# Recognition of a DUF402 protein by a helical minibinder

The starting design is a 68-residue minibinder with three helices, the first of which lies against its target, a DUF402 domain-containing protein. All structures and binding effects described here are computed, and none has been tested by experiment.

Target sequence: MSVNSAEPPIEVDVILVKAGRTKIRYPAGLLHDDGTRLAVRAPWAGDGVRDFGFVRFEAGDVFTEYYWRDRWYSVKEVRTAAGVLKGWYCDITRPAVRTGTELVVEDLDLDLWRSADGADVRRLDEDEFAESGLTDRDPEAAAAAVAALEELERLARGDGFTGLLE

Starting binder sequence: RSKPSIREWLYRESQALKVFKRVKNKNLSDEELKEILRKALLMEEGEFEEEFLYFFEKLKEKLKEYNQ

Structure prediction before any mutation:
Amino acid sequence: MSVNSAEPPIEVDVILVKAGRTKIRYPAGLLHDDGTRLAVRAPWAGDGVRDFGFVRFEAGDVFTEYYWRDRWYSVKEVRTAAGVLKGWYCDITRPAVRTGTELVVEDLDLDLWRSADGADVRRLDEDEFAESGLTDRDPEAAAAAVAALEELERLARGDGFTGLLE
Amino acid sequence: RSKPSIREWLYRESQALKVFKRVKNKNLSDEELKEILRKALLMEEGEFEEEFLYFFEKLKEKLKEYNQ
């Protein structure tokens, strides 16, 4: 009998901030935090199916989400409840900050999708980033955001995220 | 102007379901439902009105079906 199985799971609130406002807040199970990278897991608690054309999300799909204190992105691995990989949804963000049970991530409006087989890689929301004014307001952050998207796209169009997420 | 990201859509779908479960046995006015829904979706009045109305119409549709 393992005594470790009796310890309560640690839960954190994932908090996505955009333009000074909280846009998303949900609980997720903390898988690990090594001081640089954090991983959390939560099922999508939605209703039925949400179909974006290039990807369908279903109630019970499981998101395993990776955040970094030193990288300008997050990567979310999406599997069905039965464990079948759908792909990866990536956000361009400022580096994550965890305080106690709150994991705060500031969204910078750029996103990327990679399908499970790597055949479908698409940048998302570039018009929103262009309209955000970040380039004028904080040119260093805007440059970091663009570089982060380029890094993720290079990985997505190449061998994928296996090395990044191990 | 801006469309919601996939992440924002998925979040709001889950929150809308929570609202439905909370209110399905209550006889609330449209204005009371809207107020509850705005708080759950983290939307202020005047923001994302097309998206908000989409979720409000879906909520009303689910309540109608539940009462059938």
């Amino acid at each position: 009998m393992s005594v470790n199985s009796a310890e309560p799971p640690i839960e954190v609130d994932v908090i996505l901030v955009k333009a000074g406002r909280t846009k998303i807040r949900y609980p997720a199970g903390l898988l690990h935090d090594d001081g640089t990278r954090l991983a959390v897991r939560a099922p999508w608690a939605g209703d039925g199916v949400r179909d974006f054309g290039f990807v369908r999300f279903e109630a019970g799909d499981v998101f395993t989400e990776y955040y970094w204190r030193d990288r300008w992105y997050s990567v979310k691995e999406v599997r069905t409840a039965a464990g079948v990989l759908k792909g990866w949804y990536c956000d361009i963000t400022r580096p994550a900050v965890r305080t106690g049970t709150e994991l705060v991530v500031e969204d910078l409006d750029l996103d990327l999708w990679r399908s499970a087989d790597g055949a479908d890689v698409r940048r998302l929301d570039e018009d929103e980033f262009a309209e955000s004014g970040l380039t004028d307001r904080d040119p260093e952050a805007a440059a970091a955001a663009v570089a982060a998207l380029e890094e993720l796209e290079r990985l997505a169009r190449g061998d994928g995220f296996t090395g990044l997420l191990e | 102007r801006s469309k919601p990201s996939i992440r924002e859509w998925l979040y709001r779908e889950s929150q809308a379901l929570k609202v439905f479960k909370r209110v399905k046995n209550k006889n609330l006015s449209d204005e009371e439902l809207k107020e509850i829904l705005r708080k759950a979706l983290l939307m202020e009045e005047g923001e994302f009105e097309e998206e908000f109305l989409y979720f409000f119409e879906k909520l009303k549709e689910k309540l109608k079906e539940y009462n059938q």

Along that first helix, binder I6 and L10 sit among the target's aromatic residues W44, F52, F54, F57, F63 and Y89, while binder Y11 rests against target I24 and R25. Binder R7, E8 and E13 form salt bridges with target D91, K18 and R50, respectively. A loop and the third helix add peripheral contacts. Each mutant is compared with the reference, the best design up to that point.

## 1. R1Y/L17Y

The predicted affinity of R1Y/L17Y comes out about even with the starting design. Binder Y1 gives up a marginal contact with target E131, while Y17 covers target G46 as well as D47. The broader coverage of this target loop brings no evident benefit, and the reference stands.

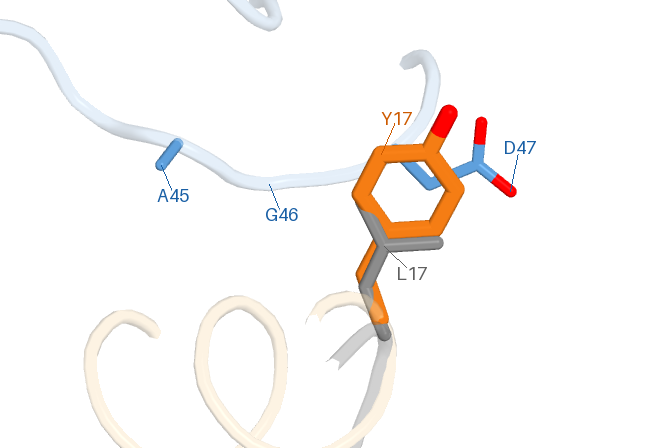
Binder L17Y beside target A45, G46 and D47, with the old side chain gray, the new one orange and target residues blue. Throughout, dashed lines are the polar contacts of just the one model drawn; only those that persist from model to model count as bonds in the text.

## 2. I6S/Y11F

If the binder takes on I6S/Y11F, its engagement is expected to be severely impaired. The mutant cannot be placed reliably on the target. Serine is too small and polar to replace isoleucine among target F52, F54, F57 and Y89, a plausible cause, although binder position 11 loses its hydroxyl at the same time.

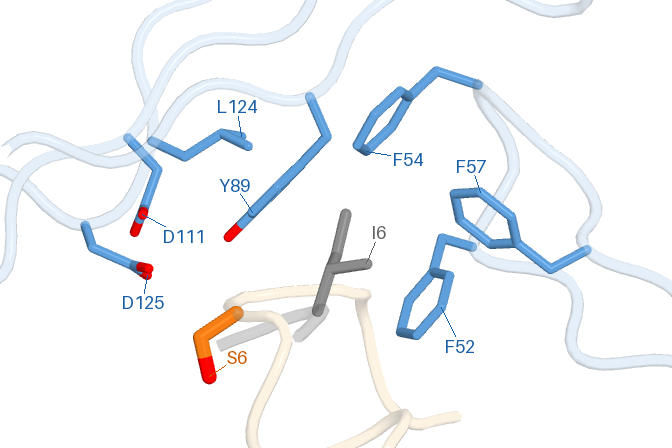
Binder I6S, laid onto the reference pose, near target F52, F54, F57 and Y89.

## 3. W9E/E57K

For W9E/E57K, the computed binding verdict is neutral. Binder E9 still touches target F52 and adds a salt bridge to R50, which may compensate for the lost indole surface. Binder position 57, in the third helix, makes no lasting contact with either charge. Neither substitution is kept.

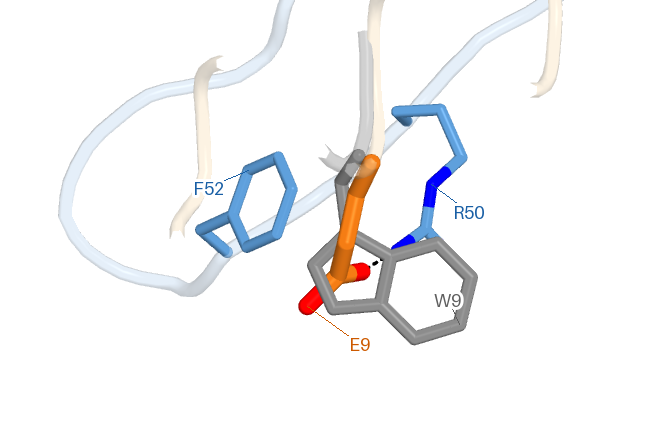
Binder W9E with target R50 and F52.

## 4. R7M/E13D

Set against the reference, R7M/E13D comes out ahead in predicted affinity. Binder R7 pairs with target D91 and hydrogen-bonds to Y26 and Y67, but also lies close to the positive K76. M7 gives up those polar bonds and settles against target F63, K76 and Y89. A flexible, neutral chain may suit this partly aromatic site by avoiding repulsion and the cost of burying a charge. Binder D13 keeps the contacts with target W44 and R50. The double mutant becomes the reference.

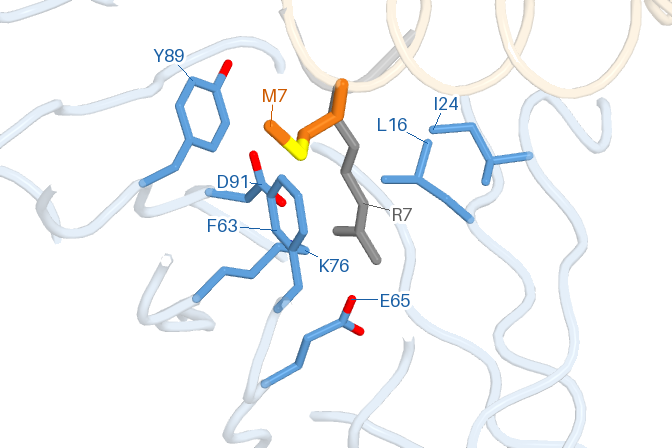
Binder R7M among target F63, K76, Y89 and D91.

## 5. M7R/N25D/E45P

With M7R/N25D/E45P, engagement is predicted to weaken. The restored binder R7 finds a salt bridge to target E65 but lacks methionine's contacts with F63 and Y89. Binder loop positions 25 and 45 have no stable target partners, so arginine is the likelier cause, though effects on the binder's own shape remain possible.

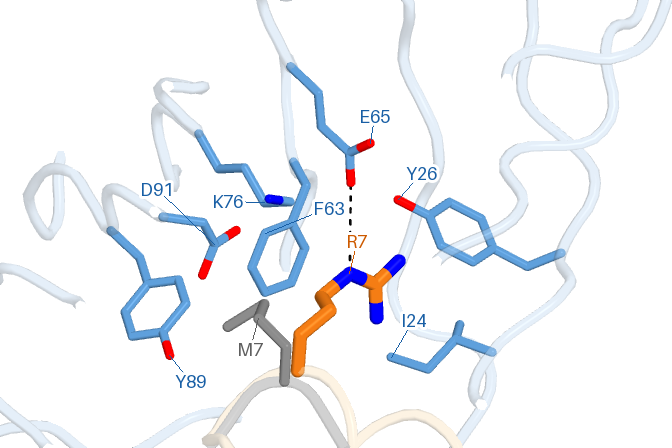
Binder M7R near target Y26, F63, E65, K76 and Y89.

## 6. R1M/D13E/E44D

The modeled verdict on R1M/D13E/E44D is neutral. Binder E13 meets target W44 and R50 just as aspartate does, suggesting that either acid serves. Binder D44 gains a salt bridge to target R21, and M1 stays free. Further ion pairs appear at the periphery without a net gain, so the reference is unchanged.

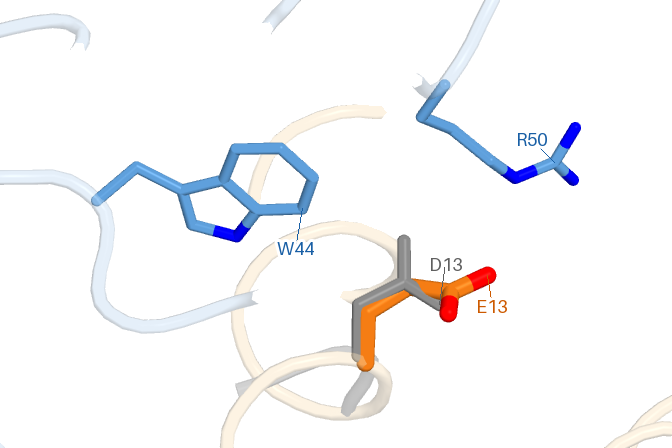
Binder D13E with target W44 and R50.

## 7. W9E/S14T

In computed affinity, W9E/S14T comes out level with the reference and is not retained. Binder E9 again pairs with target R50, and T14 reaches W44 in addition to A45. Binder L10, however, loses touch with target F63, so small gains and losses may cancel.

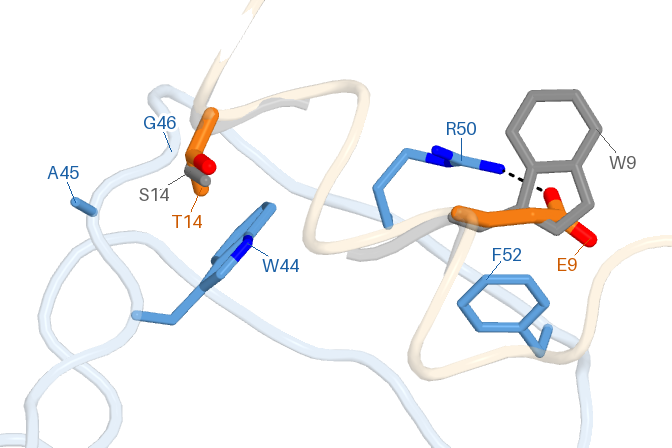
Binder S14T and W9E beside target W44, A45, R50 and F52.

## 8. E8D/L10F/L17Y

On adopting E8D/L10F/L17Y, the binder is expected to engage far more weakly. Its F10 remains among the aromatic rings but loses the backbone hydrogen bond with target W44 and the contact with R50. The shorter binder D8 pairs with target K23 instead of K18 and leaves I24, while Y17 keeps leucine's partners. The bulkier ring may shift the helix, but its effect cannot be separated from that of the shortened acid.

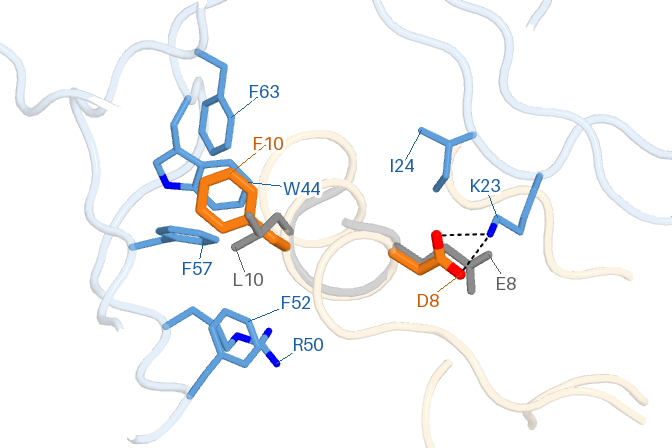
Binder L10F and E8D with target K23, I24, W44, R50, F57 and F63.

## 9. S2R/E8K/Y54F

For S2R/E8K/Y54F, the predicted verdict is unfavorable. Reversing the charge at binder position 8 removes the salt bridge to target K18, and binder F54 lacks the hydroxyl that bonds to target R50. New salt bridges from binder R2 to target E131 and from binder K8 to target E128 apparently fail to repay these losses.

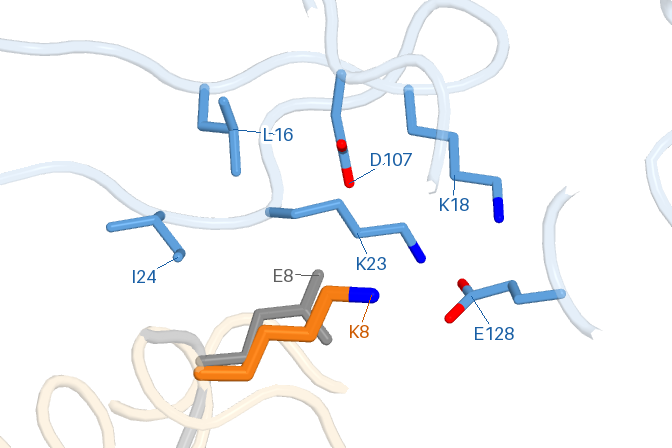
Binder E8K near target K18, K23, I24 and E128.

## 10. L10V/L17R/Y54K

The modeled affinity of L10V/L17R/Y54K falls far behind the reference. Binder V10 retains the backbone bond with target W44 but touches F52 in place of R50. Binder K54 also loses its link to R50, and R17 touches target D47 without forming a salt bridge. A short, beta-branched valine may fill the aromatic site poorly, though all three substitutions could contribute.

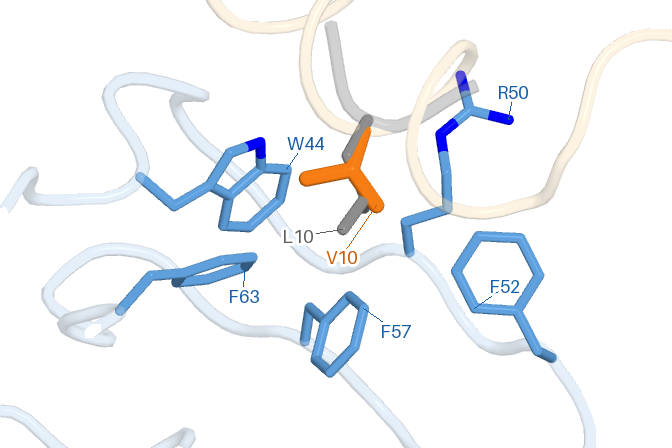
Binder L10V among target W44, R50, F52, F57 and F63.

## 11. I6L/L10F/Y11K

If the binder carries I6L/L10F/Y11K, engagement is predicted to suffer greatly. No dependable bound arrangement emerges. Both side chains facing the target's aromatic cluster change shape, and a charge replaces the ring against target I24 and R25, so the damage cannot be assigned to one position.

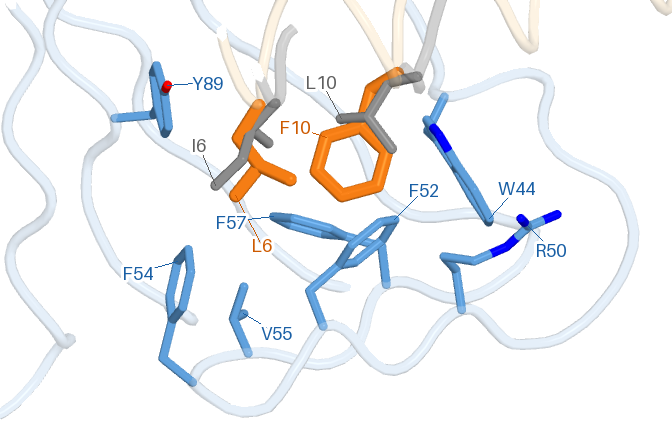
Binder L10F and I6L near target W44, F52, F54, F57 and Y89.

## 12. S5H/E8L/D13L

The computed verdict on S5H/E8L/D13L is strongly unfavorable, and the mutant's placement is uncertain. Leucines cannot reproduce the salt bridges to target K18 and R50, while histidine adds bulk where binder S5 only grazes target Y89, D111 and D125. Lost charge pairing and crowding are both plausible causes.

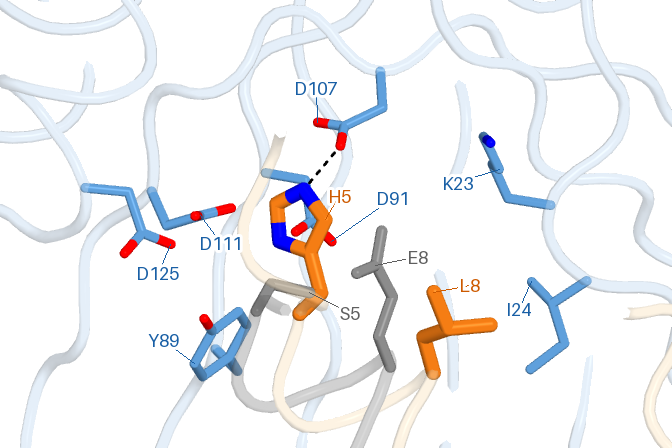
Binder S5H and E8L near target K23, I24, Y89, D111 and D125.

## 13. S5W/L10W/F55Y

Against the reference, S5W/L10W/F55Y comes out far behind in predicted affinity. Its geometry is too uncertain to define new contacts. Tryptophans may overfill the spaces occupied by binder S5 and L10, and the role of binder position 55, previously at the fringe of target R50, is unresolved.

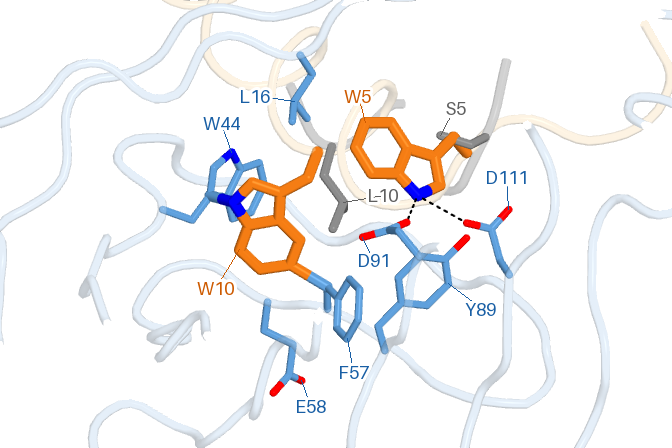
Binder L10W and S5W near target W44, F57, Y89 and D111.

## 14. W9I/Y11F/S14Q

With W9I/Y11F/S14Q, engagement is expected to be enhanced. Binder Q14 makes a hydrogen bond to the backbone of target A45 that the shorter serine does not. Binder I9 maintains contact with target R50 and F52, F11 stays against I24 and R25, and binder L42 now reaches I24 too. The new bond is an attractive explanation, but no mutant isolates it. The tolerance of F11 also points to I6S as the main liability in mutant 2. All three substitutions enter the reference.

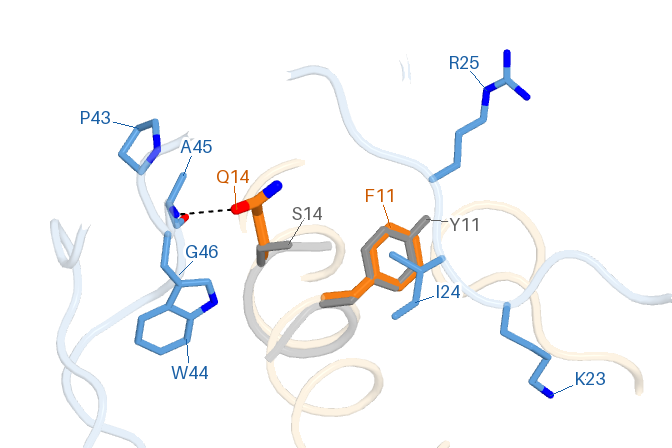
Binder S14Q and Y11F with target I24, R25, W44 and A45.

## 15. R1G/R22E/I36R

For R1G/R22E/I36R, the modeled verdict is favorable. The contacts do not explain it: binder G1 only skims target E128 and E131, as arginine does, and binder positions 22 and 36 lie outside the interface. Binder E44 even loses a salt bridge to target R21. This mutant becomes the reference.

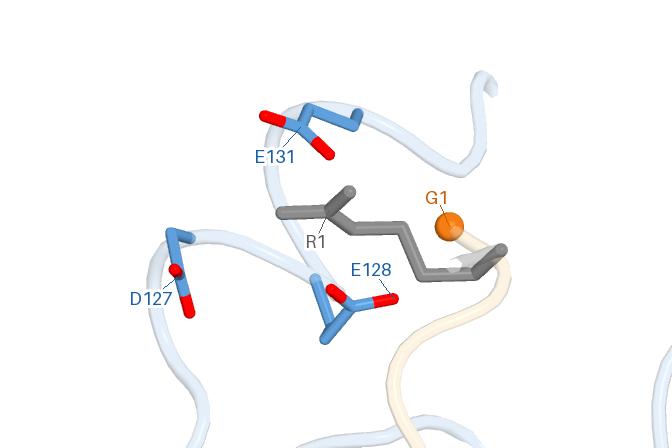
Binder R1G beside target D127, E128 and E131.

## 16. A16R/Y54E/L63I

The predicted affinity of A16R/Y54E/L63I roughly matches that of the reference, which stays. Binder R16 gains a salt bridge to target D47, while binder positions 54 and 63 have no persistent contacts before or after. Binder K58 now lies near the like-charged target R50, possibly offsetting the new pair.

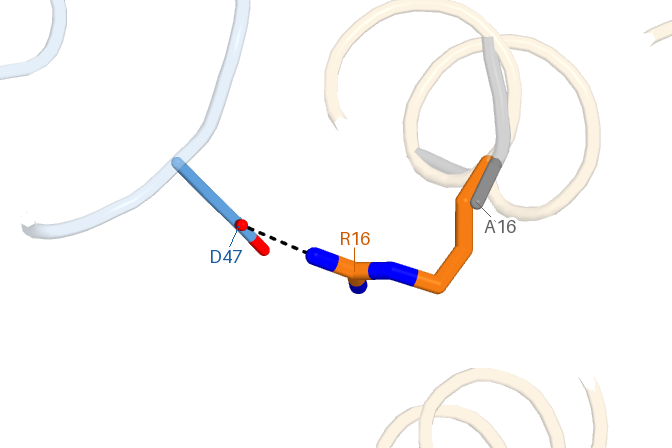
Binder A16R with target D47.

## 17. I6Y/M7L/L10K

Given I6Y/M7L/L10K, the binder is expected to engage much less well, and no trustworthy pose is found. In the reference arrangement, binder K10 would put a charge among aromatic rings and near target R50. Tyrosine could crowd the neighboring site, and the branched L7 may fit differently from methionine.

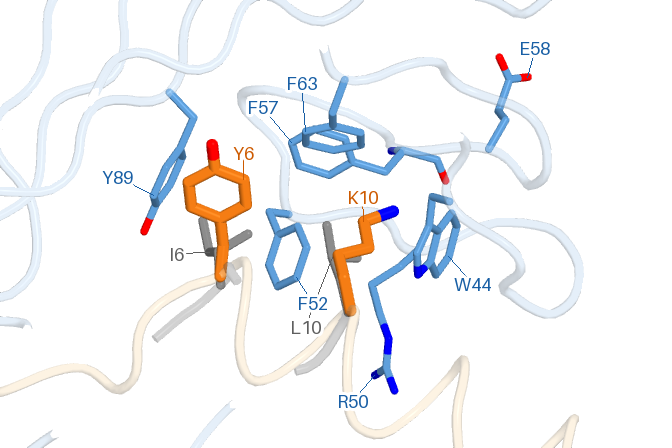
Binder I6Y and L10K, laid onto the reference pose, near target W44, R50, F52, F57 and Y89.

## 18. D13E/F48Y/K62Q

The computed verdict on D13E/F48Y/K62Q is neutral. Binder position 13 again holds target W44 and R50 with either acid. Binder Y48 adds a hydrogen bond to target K23, and Q62 replaces a salt bridge to target D47 with a hydrogen bond. None of these changes is carried forward.

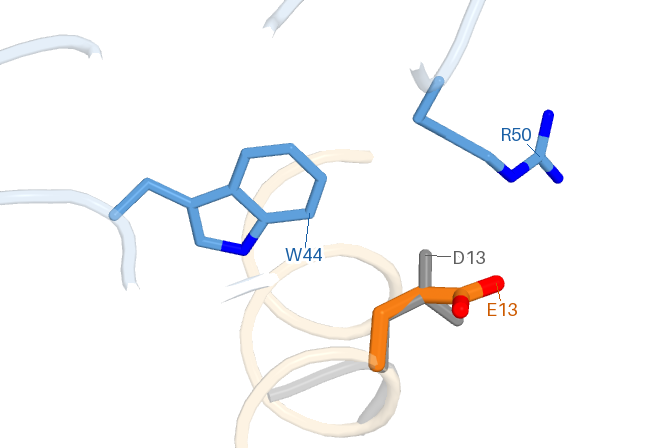
Binder D13E beside target W44 and R50.

## 19. I6F/L10I

Set against the reference, I6F/L10I comes out far behind in modeled affinity. Binder F6 keeps its aromatic neighbors and adds target V55, but I10 loses the backbone bond with W44 and the contacts with R50 and F63. Both replacements are hydrophobic, which suggests that this surface discriminates by side-chain shape as well as polarity.

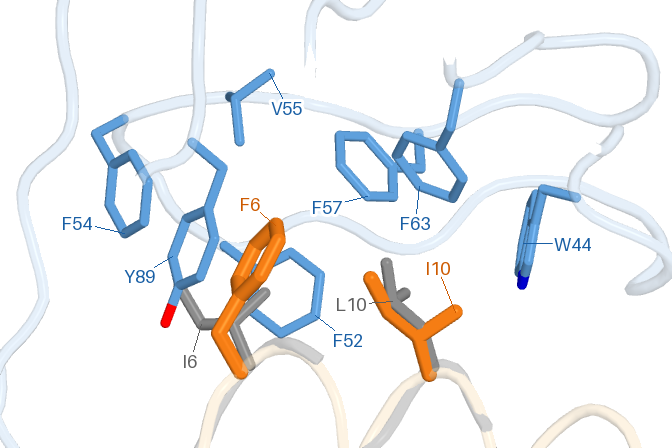
Binder I6F and L10I among target W44, F52, F54, V55, F57 and F63.

## The resulting design and the target's preferences

The best design overall is mutant 15, which accumulates R1G/R7M/W9I/Y11F/E13D/S14Q/R22E/I36R. It is predicted to bind far better than the starting design, with a confidently modeled interface.

Final binder sequence: GSKPSIMEILFRDQQALKVFKEVKNKNLSDEELKERLRKALLMEEGEFEEEFLYFFEKLKEKLKEYNQ

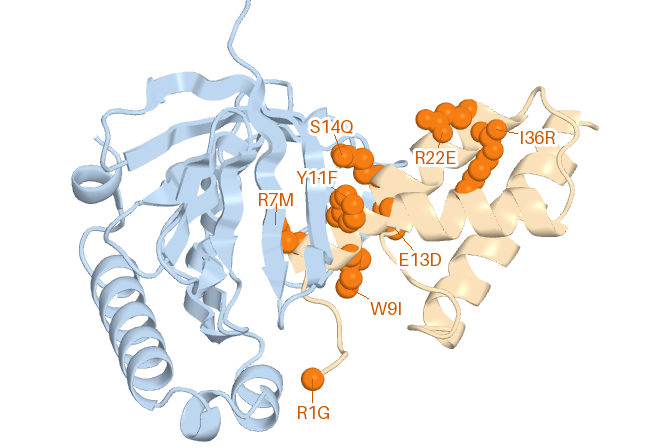
The final complex, with the target pale blue, the binder pale orange and side chains that differ from the start as orange spheres.

The predictions favor a first helix that presents I6 and L10 to the target's aromatic cluster and preserves the backbone hydrogen bond between binder L10 and target W44. Beside them, they favor neutral, flexible methionine over arginine at binder position 7. Acids flank this core: glutamate at binder position 8 for target K18, and either aspartate or glutamate at 13 for target R50. The favored combination also has an aromatic ring at binder position 11, with no need for a hydroxyl, and a glutamine at 14 that reaches the backbone of target A45. Binder position 9 is permissive, accepting tryptophan, glutamate or isoleucine.

The predictions argue against changing the size, branching or polarity of binder I6 and L10, replacing E8, or adding bulk at S5, although each warning rests on mutants with several substitutions. Extra salt bridges at the rim bring no dependable predicted gain and appear to be a poor trade for a close fit in the hydrophobic core.